The nanobody in this run covered a patch of loops on a BspA family leucine-rich repeat surface protein from Spiroplasma. The patch was rich in exposed aromatic side chains, with small hydrophobic, polar and charged residues around them. All structures and effects on binding described here were computed, and none was measured.

Target sequence, possibly a single domain: MPKTIKEVPDKLPSEITSLNFMFLGASQFNQDLSTWDVSRVEDMVGTFANTLAFNQDISKWDSSKVVDMGYMFYKASLFNKDLSKWNVNEVLWHGWFAKNSEFENDPNKWPKFKN

Starting nanobody: QVQLVESGGGLVQAGGSLRLSCAASRSLSGYSLMGWYRQAPGKQRELVADIFGERSPIYADSVKGRFTIARDNAKNTAYLQMNSLKPEDTAVYYCNAIDRDDEGEDLWGQGTQVTVSS

Here is the predicted structure of the unmutated complex.
């Protein structure tokens, strides 16, 4: 991905099955992503890692096929929306999901990881 | 079990340079995180730098512009180039890695001492 993402399309292309590191280090990105259809996405590794401004409500994302959420909010400065209703039954790895982030302080809002 | 082997620490005068290396005992995935933490006497361990696979590195504010992390995935090795060293950089430096192939557990090296004399 470009080193400074500022905006993305309103729709996620249907061939995309990985959001790994998509917004890594995006300092100004805070676009509403609620219209993205992520039902085919299998991996969300580091998707919002080290983001500085992102805090959009993604609670309605269909995460049911995701197997890996490691680092997803690692060092994310602002994100703090409620993801506790996400379907994470297929998630096998979520190491450092929100380590060193604002979201680390609100584990009641995290997905309810099984392992 | 993956093992991390650190090298390159030592004693250096202020303004000098050191290069730390951390070799993993096997190949790590392109999504793995490798990095460096440090712990000075009487302080908590703090992040210095890390890098996700071949992604842009992340640095602590206190080292930005002076330290550079790089990763050679062919050698399963992370490097920390430390330039313009200051006495406050004195600490034990620990290599850290996380990869899902290790069931998501943190891996830590034994640590290497860096001492910066004034």
């Amino acid at each position: 991905m470009p080193k400074t993402i500022k905006e993305v399309p309103d729709k996620l292309p249907s061939e995309i099955t990985s959001l790994n590191f998509m917004f890594l280090g995006a300092s100004q990105f805070n676009q509403d992503l609620s219209t993205w259809d992520v039902s085919r996405v299998e991996d969300m590794v580091g998707t919002f890692a080290n983001t500085l401004a992102f805090n959009q409500d993604i609670s309605k994302w269909d995460s049911s096929k995701v197997v890996d959420m490691g680092y997803m909010f690692y060092k994310a400065s602002l994100f703090n929306k409620d993801l506790s209703k996400w379907n994470v039954n297929e998630v096998l790895w979520h190491g450092w999901f929100a380590k060193n982030s604002e979201f680390e302080n609100d584990p009641n809002k995290w997905p309810k990881f099984k392992n | 079990q993956v093992q991390l082997v650190e090298s390159g620490g030592g004693l250096v005068q202020a303004g000098g340079s050191l290069r730390l290396s951390c070799a993993a005992s096997r190949s790590l995935s392109g999504y793995s995180l490798m990095g460096w933490y440090r712990q000075a006497p009487g302080k908590q361990r703090e992040l210095v730098a890390d890098i996700f696979g071949e992604r842009s590195p992340i640095y602590a504010d206190s080292v930005k512009g002076r330290f550079t992390i790089a990763r050679d995935n062919a050698k399963n090795t992370a490097y920390l180039q430390m330039n313009s060293l200051k006495p406050e950089d004195t600490a034990v430096y620990y290599c850290n890695a996380i990869d899902r192939d290790d069931e998501g557990e943190d891996l830590w090296g034994q640590g290497t001492q860096v001492t910066v004399s004034s």

Numbering runs sequentially along each chain and follows no antibody scheme. In the starting model, the binder's CDR1 reached target Asn20, Phe21, Tyr71 and Trp96. CDR2 spread from Phe21 and Leu24 to Tyr74 and Lys75, while CDR3 lay against Asp68, Tyr71, Trp93 and Trp96. Each mutant was built on the running best and compared with it. Edited residues always belong to the binder.

## Mutant 1: positions 31 and 100

The edits were Tyr31 to Phe in CDR1 and Arg100 to Ser in CDR3. The tyrosine had hydrogen-bonded to target Asn20 and packed against Asn20 and Phe21, while the arginine had formed a salt bridge with Asp68 and rested on Trp93.

Predicted affinity decreased relative to the starting design, and the mutant could not be placed reliably. Losing the hydroxyl, the positive charge or both may have been responsible.

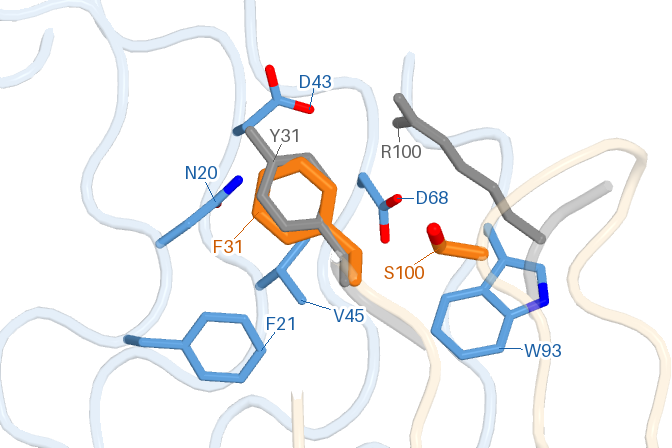
Tyr31 to Phe and Arg100 to Ser on the earlier pose, with old side chains gray, new ones orange and target residues, including Asn20, Phe21, Asp68 and Trp93, blue. Only one of the repeated predictions is pictured each time, with dashes for its possible hydrogen bonds; the description keeps to bonds found in a majority of the models.

## Mutant 2: position 31

Tyr31 to Glu put a carboxylate in place of the ring that touched target Asn20 and Phe21.

Modelled engagement of the target waned, and the binding geometry became uncertain. Glutamate can accept hydrogen bonds, but it probably made a poor substitute for an aromatic surface beside Phe21.

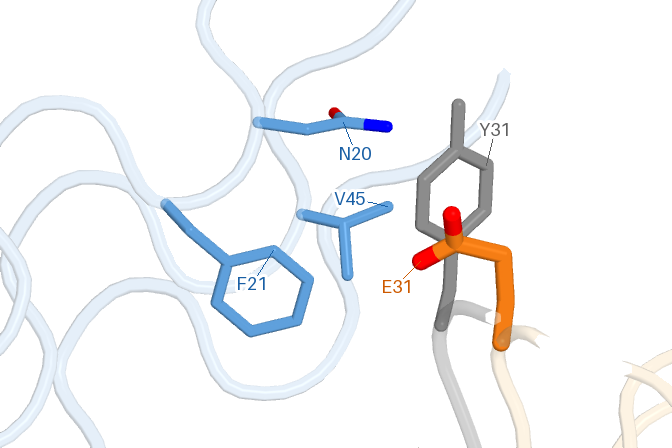
Tyr31 to Glu, with target Asn20, Phe21 and Val45.

## Mutant 3: positions 31 and 106

Tyr31 to Phe, at the contact with target Asn20 and Phe21, was paired with Asp106 to Glu in CDR3. The aspartate had packed against target Trp96 and hydrogen-bonded to it.

Predicted binding was impaired, with no dependable pose to inspect. The missing hydroxyl was shared with the first mutant and so drew suspicion, but neither edit was isolated here.

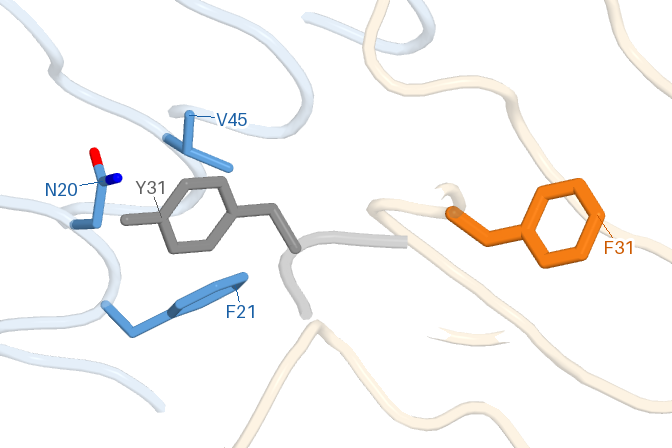
Tyr31 to Phe on the earlier pose, near target Asn20, Phe21 and Val45.

## Mutant 4: position 98

Ile98 to Leu moved a side-chain branch point in CDR3. The isoleucine had packed among target Tyr71, Trp93 and Trp96, and its backbone had hydrogen-bonded to Tyr71.

The edit strengthened predicted binding and became the running best. Leucine kept the backbone bond and the packing on Tyr71 and Trp96, but exchanged Trp93 for Tyr74. The pose shifted as well: binder Tyr31 gained a backbone bond to Tyr71 and framework Tyr37 a hydrogen bond to Lys75, while Leu33 left Trp96. Branching farther from the backbone probably let the binder settle better among the rings.

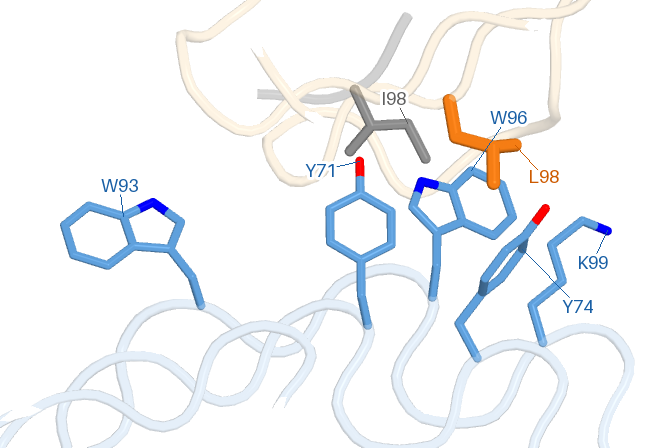
Ile98 to Leu among target Tyr71, Tyr74, Trp93 and Trp96.

## Mutant 5: positions 99 and 105

Asp99 to Thr and Glu105 to Leu removed two acids from CDR3. The backbone of Asp99 had hydrogen-bonded to target Trp96, which Glu105 only grazed.

Affinity was estimated to be far lower than that of the running best, and no convincing pose emerged. Threonine could in principle make the same backbone bond, so the old contacts did not explain the loss. A change in loop shape was one possibility.

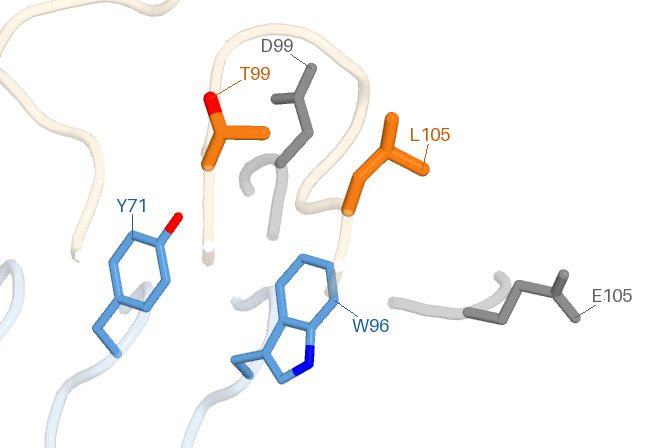
Asp99 to Thr and Glu105 to Leu, with target Tyr71 and Trp96.

## Mutant 6: positions 52 and 100

The edits were Phe52 to Tyr in CDR2 and Arg100 to Leu. The phenylalanine had sat against target Phe21, Tyr71 and Tyr74. The arginine had stretched along Gly70, Tyr71, Trp93 and Gly95, with a salt bridge to Asp68 and a backbone bond to Tyr71.

Predicted affinity decreased sharply, and the placement was unreliable. Leucine could not pair with Asp68, and a new hydroxyl may have fitted badly in the aromatic cluster. Either could have done the damage.

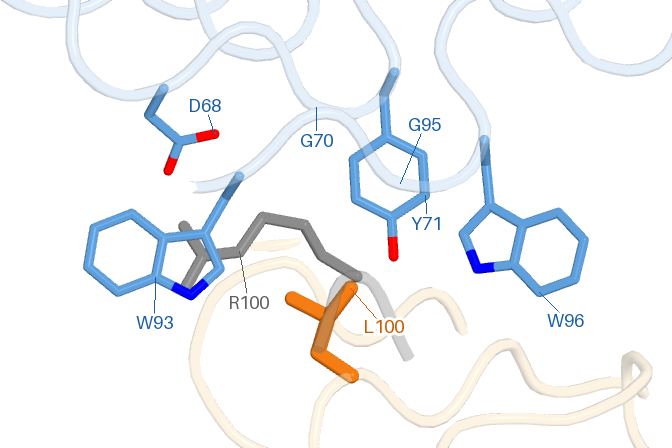
Arg100 to Leu on the earlier pose, near target Asp68, Tyr71 and Trp93.

## Mutant 7: position 103

Glu103 to Asn shortened and neutralized a CDR3 residue that had packed against target Gly95.

Computed engagement waned. The asparagine only brushed Leu92, His94 and Gly95. Binder Leu33 and Asp106 gained packing on Trp96, but Leu98 lost Tyr74, Arg100 lost Gly70, and Asp99 lost its backbone bond to Trp96. The cost seemed to come from disturbing the rest of the loop.

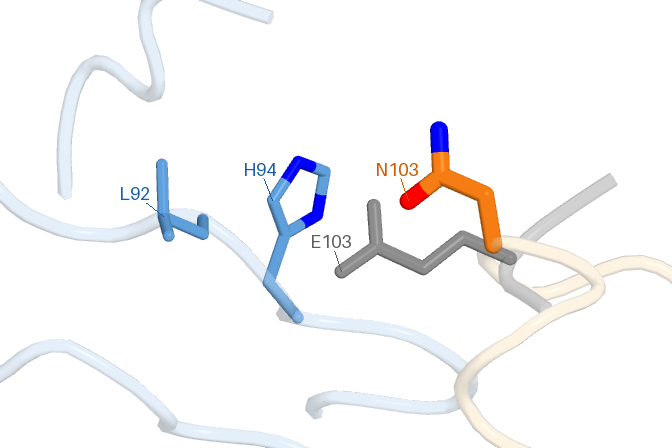
Glu103 to Asn near target Leu92 and His94, with the old binder laid onto the new pose.

## Mutant 8: positions 98 and 99

Leu98 to Phe came with Asp99 to Asn. The leucine had packed between target Tyr71, Tyr74 and Trp96, and the backbones of the two residues had bonded to Tyr71 and Trp96 respectively.

Predicted binding was severely impaired, leaving no trustworthy pose. Phenylalanine may have been too bulky for a space already lined with rings, though the lost charge at 99 could also have mattered.

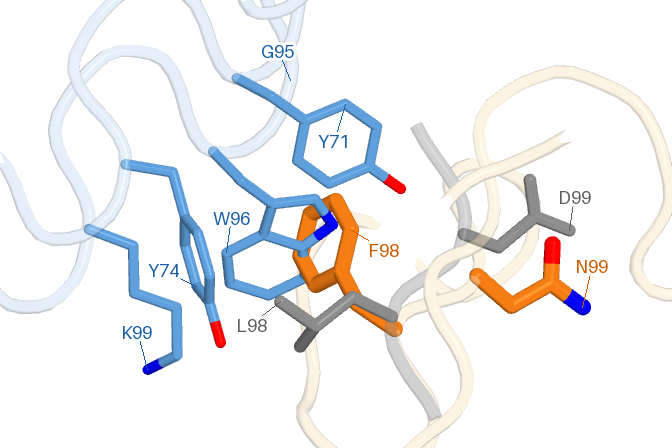
Leu98 to Phe and Asp99 to Asn on the earlier pose, with target Tyr71, Tyr74 and Trp96.

## Mutant 9: positions 31 and 99

Tyr31 to His was combined with Asp99 to Asn. Tyr31 had hydrogen-bonded to target Asn20, packed on Phe21 and Val45, and made a backbone bond to Tyr71. Asp99 had made its backbone bond to Trp96.

The pair greatly weakened predicted binding, and the model gave no firm placement. Histidine lacks tyrosine's reach, but this was also another large loss in a mutant without Asp99, so the blame could not be assigned.

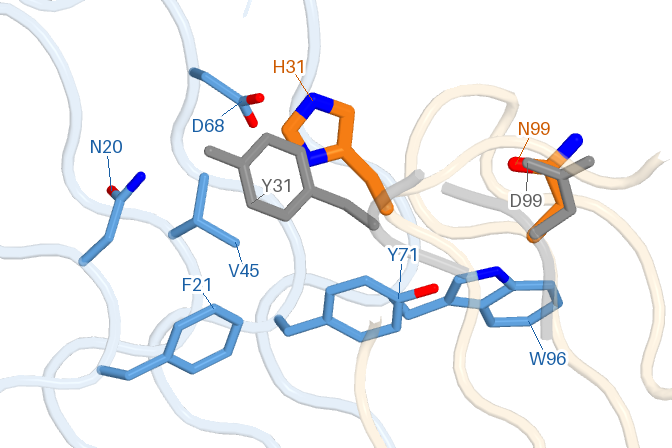
Tyr31 to His and Asp99 to Asn on the earlier pose, with target Asn20, Phe21, Tyr71 and Trp96.

## Mutant 10: position 56

Ser56 to Asn enlarged a CDR2 residue that had only skimmed target Phe21 and Leu24.

Affinity was estimated to be higher than that of the running best, so Asn56 was carried forward with Leu98. The asparagine packed against both target residues. Its extra length probably closed a gap, and an amide can lie against hydrophobic side chains while remaining partly solvated.

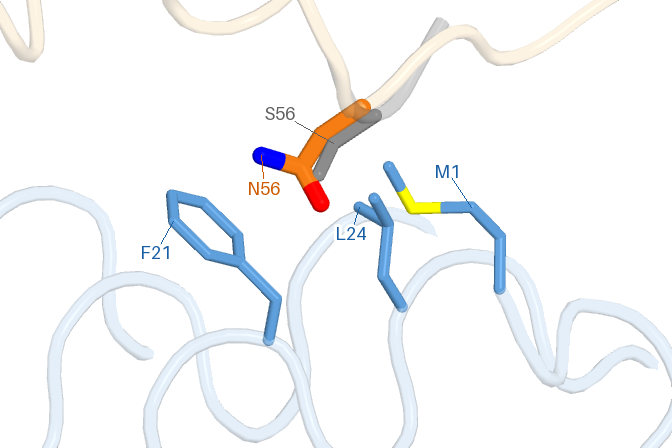
Ser56 to Asn beside target Phe21 and Leu24.

## Mutant 11: positions 58 and 99

The edits were Ile58 to Pro in CDR2 and Asp99 to Leu. The isoleucine had packed on target Leu24 and Asn50, and the aspartate's backbone had bonded to Trp96.

Predicted affinity decreased steeply, and no pose was well supported. Proline restricts the backbone and removes an amide hydrogen, so it may have distorted the end of CDR2. Replacing Asp99 was an equally plausible cause.

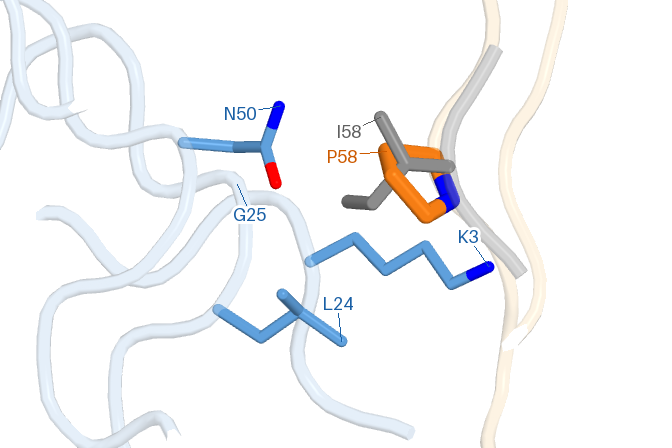
Ile58 to Pro on the earlier pose, near target Leu24, Gly25 and Asn50.

## Mutant 12: positions 31 and 33

Tyr31 to Phe and Leu33 to Phe both lay in CDR1. The tyrosine had touched target Asn20, Phe21, Val45 and Tyr71, and the leucine had packed on Tyr71 and Tyr74.

Modelled engagement waned. Phe31 kept Val45 and the backbone bond to Tyr71, but lost Phe21 and the hydrogen bond to Asn20. Phe33 touched the same tyrosines as before, while binder Tyr37 lost its bond to Tyr74 and Phe52 came off Leu24 and Tyr74. Crowding at 33 may have compounded the missing hydroxyl.

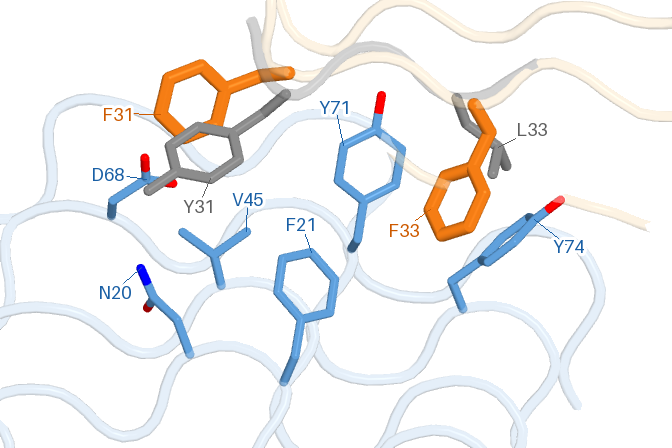
Tyr31 to Phe and Leu33 to Phe, with target Asn20, Val45, Tyr71 and Tyr74.

## Mutant 13: positions 29 and 58

Ser29 to Phe in CDR1 was paired with Ile58 to Val. The serine had made no lasting contact with the target, whereas the isoleucine had packed on Leu24 and Asn50.

Predicted binding was improved, and both edits joined the running best. Valine kept both contacts and added Gly25, while Phe29 still had no stable partner. Binder Asp50 gained a hydrogen bond to target Asn50, and Phe52 reached Ala49. Tyr31 switched its hydrogen bond from Asn20 to Asp68, giving up Phe21 and its backbone bond to Tyr71. The smaller valine may have let CDR2 sit closer, though Phe29 could have acted by reshaping CDR1.

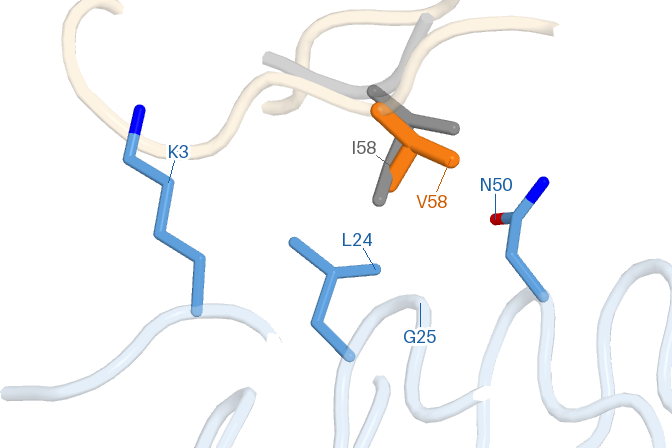
Ile58 to Val against target Leu24, Gly25 and Asn50.

## Mutant 14: position 32

Ser32 to Gly removed a CDR1 side chain at a position only lightly in contact with target Tyr71.

The edit weakened predicted binding, although that light contact remained. Binder Tyr31 returned to Phe21 and its backbone bond with Tyr71, but lost the hydrogen bond to Asp68. Asp50 gained a salt bridge to Lys75, while framework Tyr37 lost its bond to Tyr74 and Leu47 left Lys75. Glycine probably loosened the loop that positioned Tyr31.

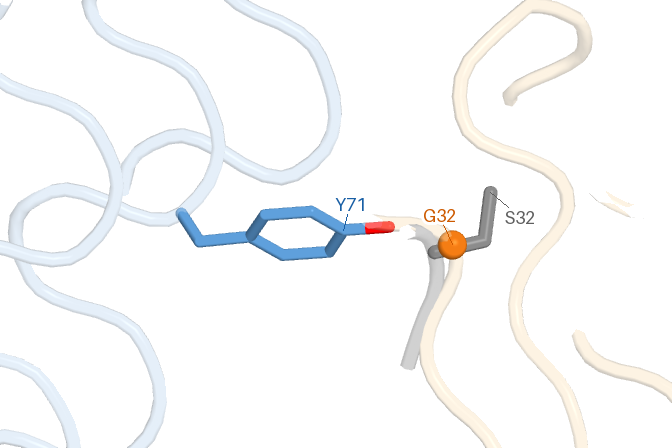
Ser32 to Gly beside target Tyr71.

## Mutant 15: positions 31 and 32

The edits were Tyr31 to Lys and Ser32 to Leu. The tyrosine had packed on target Val45 and Tyr71 and hydrogen-bonded to Asp68, while the serine had grazed Tyr71.

Affinity was estimated to be far lower than that of the running best, with no credible pose. Lysine might have paired with Asp68, but it offered no ring for packing, and leucine may have crowded the loop.

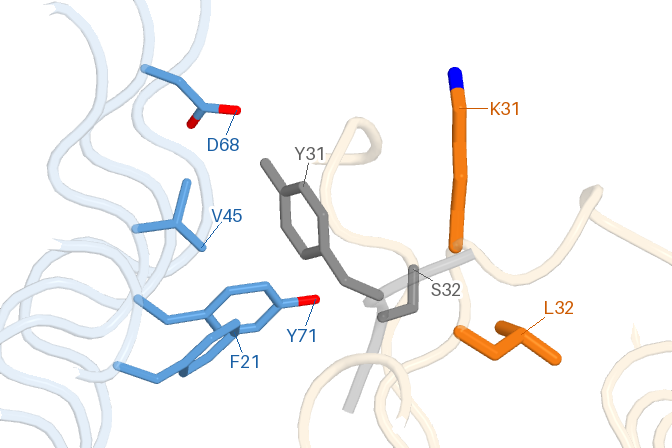
Tyr31 to Lys and Ser32 to Leu on the earlier pose, near target Val45, Asp68 and Tyr71.

## Mutant 16: positions 103 and 106

Glu103 to Pro and Asp106 to Glu both lay in CDR3. Glu103 had packed on target Gly95 and Trp96 and hydrogen-bonded to the Trp96 backbone. Asp106 had made only glancing contact with Trp96 and Lys99.

Predicted affinity increased relative to the running best, and both edits were kept. Glu106 formed a salt bridge with Lys99, presumably thanks to its extra methylene. Pro103 hardly met Gly95 and Trp96, but may have stiffened the loop. Binder Tyr31 also gained packing on Asp68, while Arg100 lost its packing on Tyr71. Neither edit could be credited alone, and Glu106 had also appeared in the weaker third mutant, in a different background.

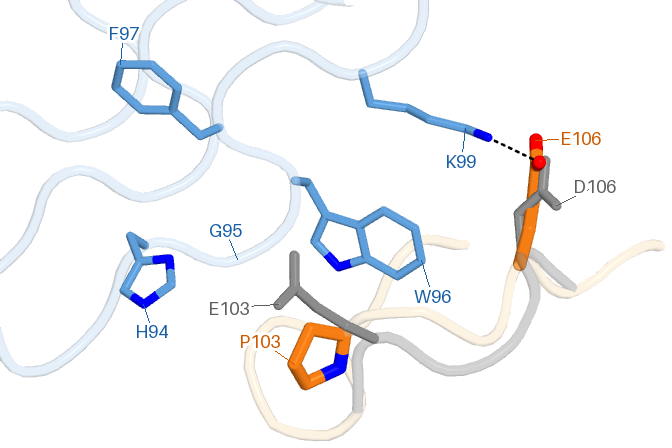
Glu103 to Pro and Asp106 to Glu, with target Gly95, Trp96 and Lys99.

## The overall best

Mutant 16 was the best design, with a confidently modelled interface and predicted binding far better than at the start. It carried Phe29, Asn56, Val58, Leu98, Pro103 and Glu106.

Final sequence: QVQLVESGGGLVQAGGSLRLSCAASRSLFGYSLMGWYRQAPGKQRELVADIFGERNPVYADSVKGRFTIARDNAKNTAYLQMNSLKPEDTAVYYCNALDRDDPGEELWGQGTQVTVSS

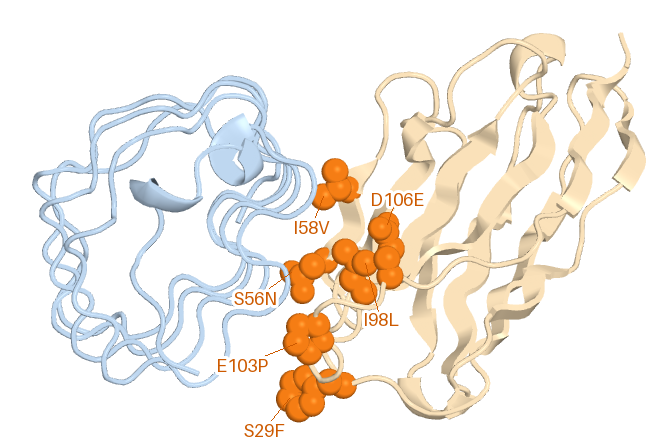
The whole final complex, with the target pale blue, the binder pale orange and side chains that differ from the start as orange spheres.

## What this target wants

The predictions favored close packing on target Tyr71, Tyr74 and Trp96, supplied by leucines at binder positions 33 and 98 and phenylalanine at 52. Backbone bonds from 33, 98 and 100 to Tyr71, and from 99 to Trp96, anchored this centre. Around target Phe21 and Leu24, they favored modest side chains, asparagine at 56 and valine at 58.

Polar partners completed the modelled interface. Binder Tyr31 offered both a ring and a hydroxyl to target Asp68, Tyr37 bonded to Tyr74 and Lys75, and Asp50 bonded to Asn50 and Tyr74. An acid at 106 long enough to reach Lys99 was favored in company with Pro103.

The clearest things to avoid were glutamate at 31, glycine at 32 and asparagine at 103, each of which lowered predicted binding alone. Every mutant that replaced Tyr31, Asp99 or Arg100 fared worse, although the latter two were never edited singly. Larger side chains at 32, 33, 52 and 98, and proline at 58, were disfavored only in paired edits, so those warnings remained tentative.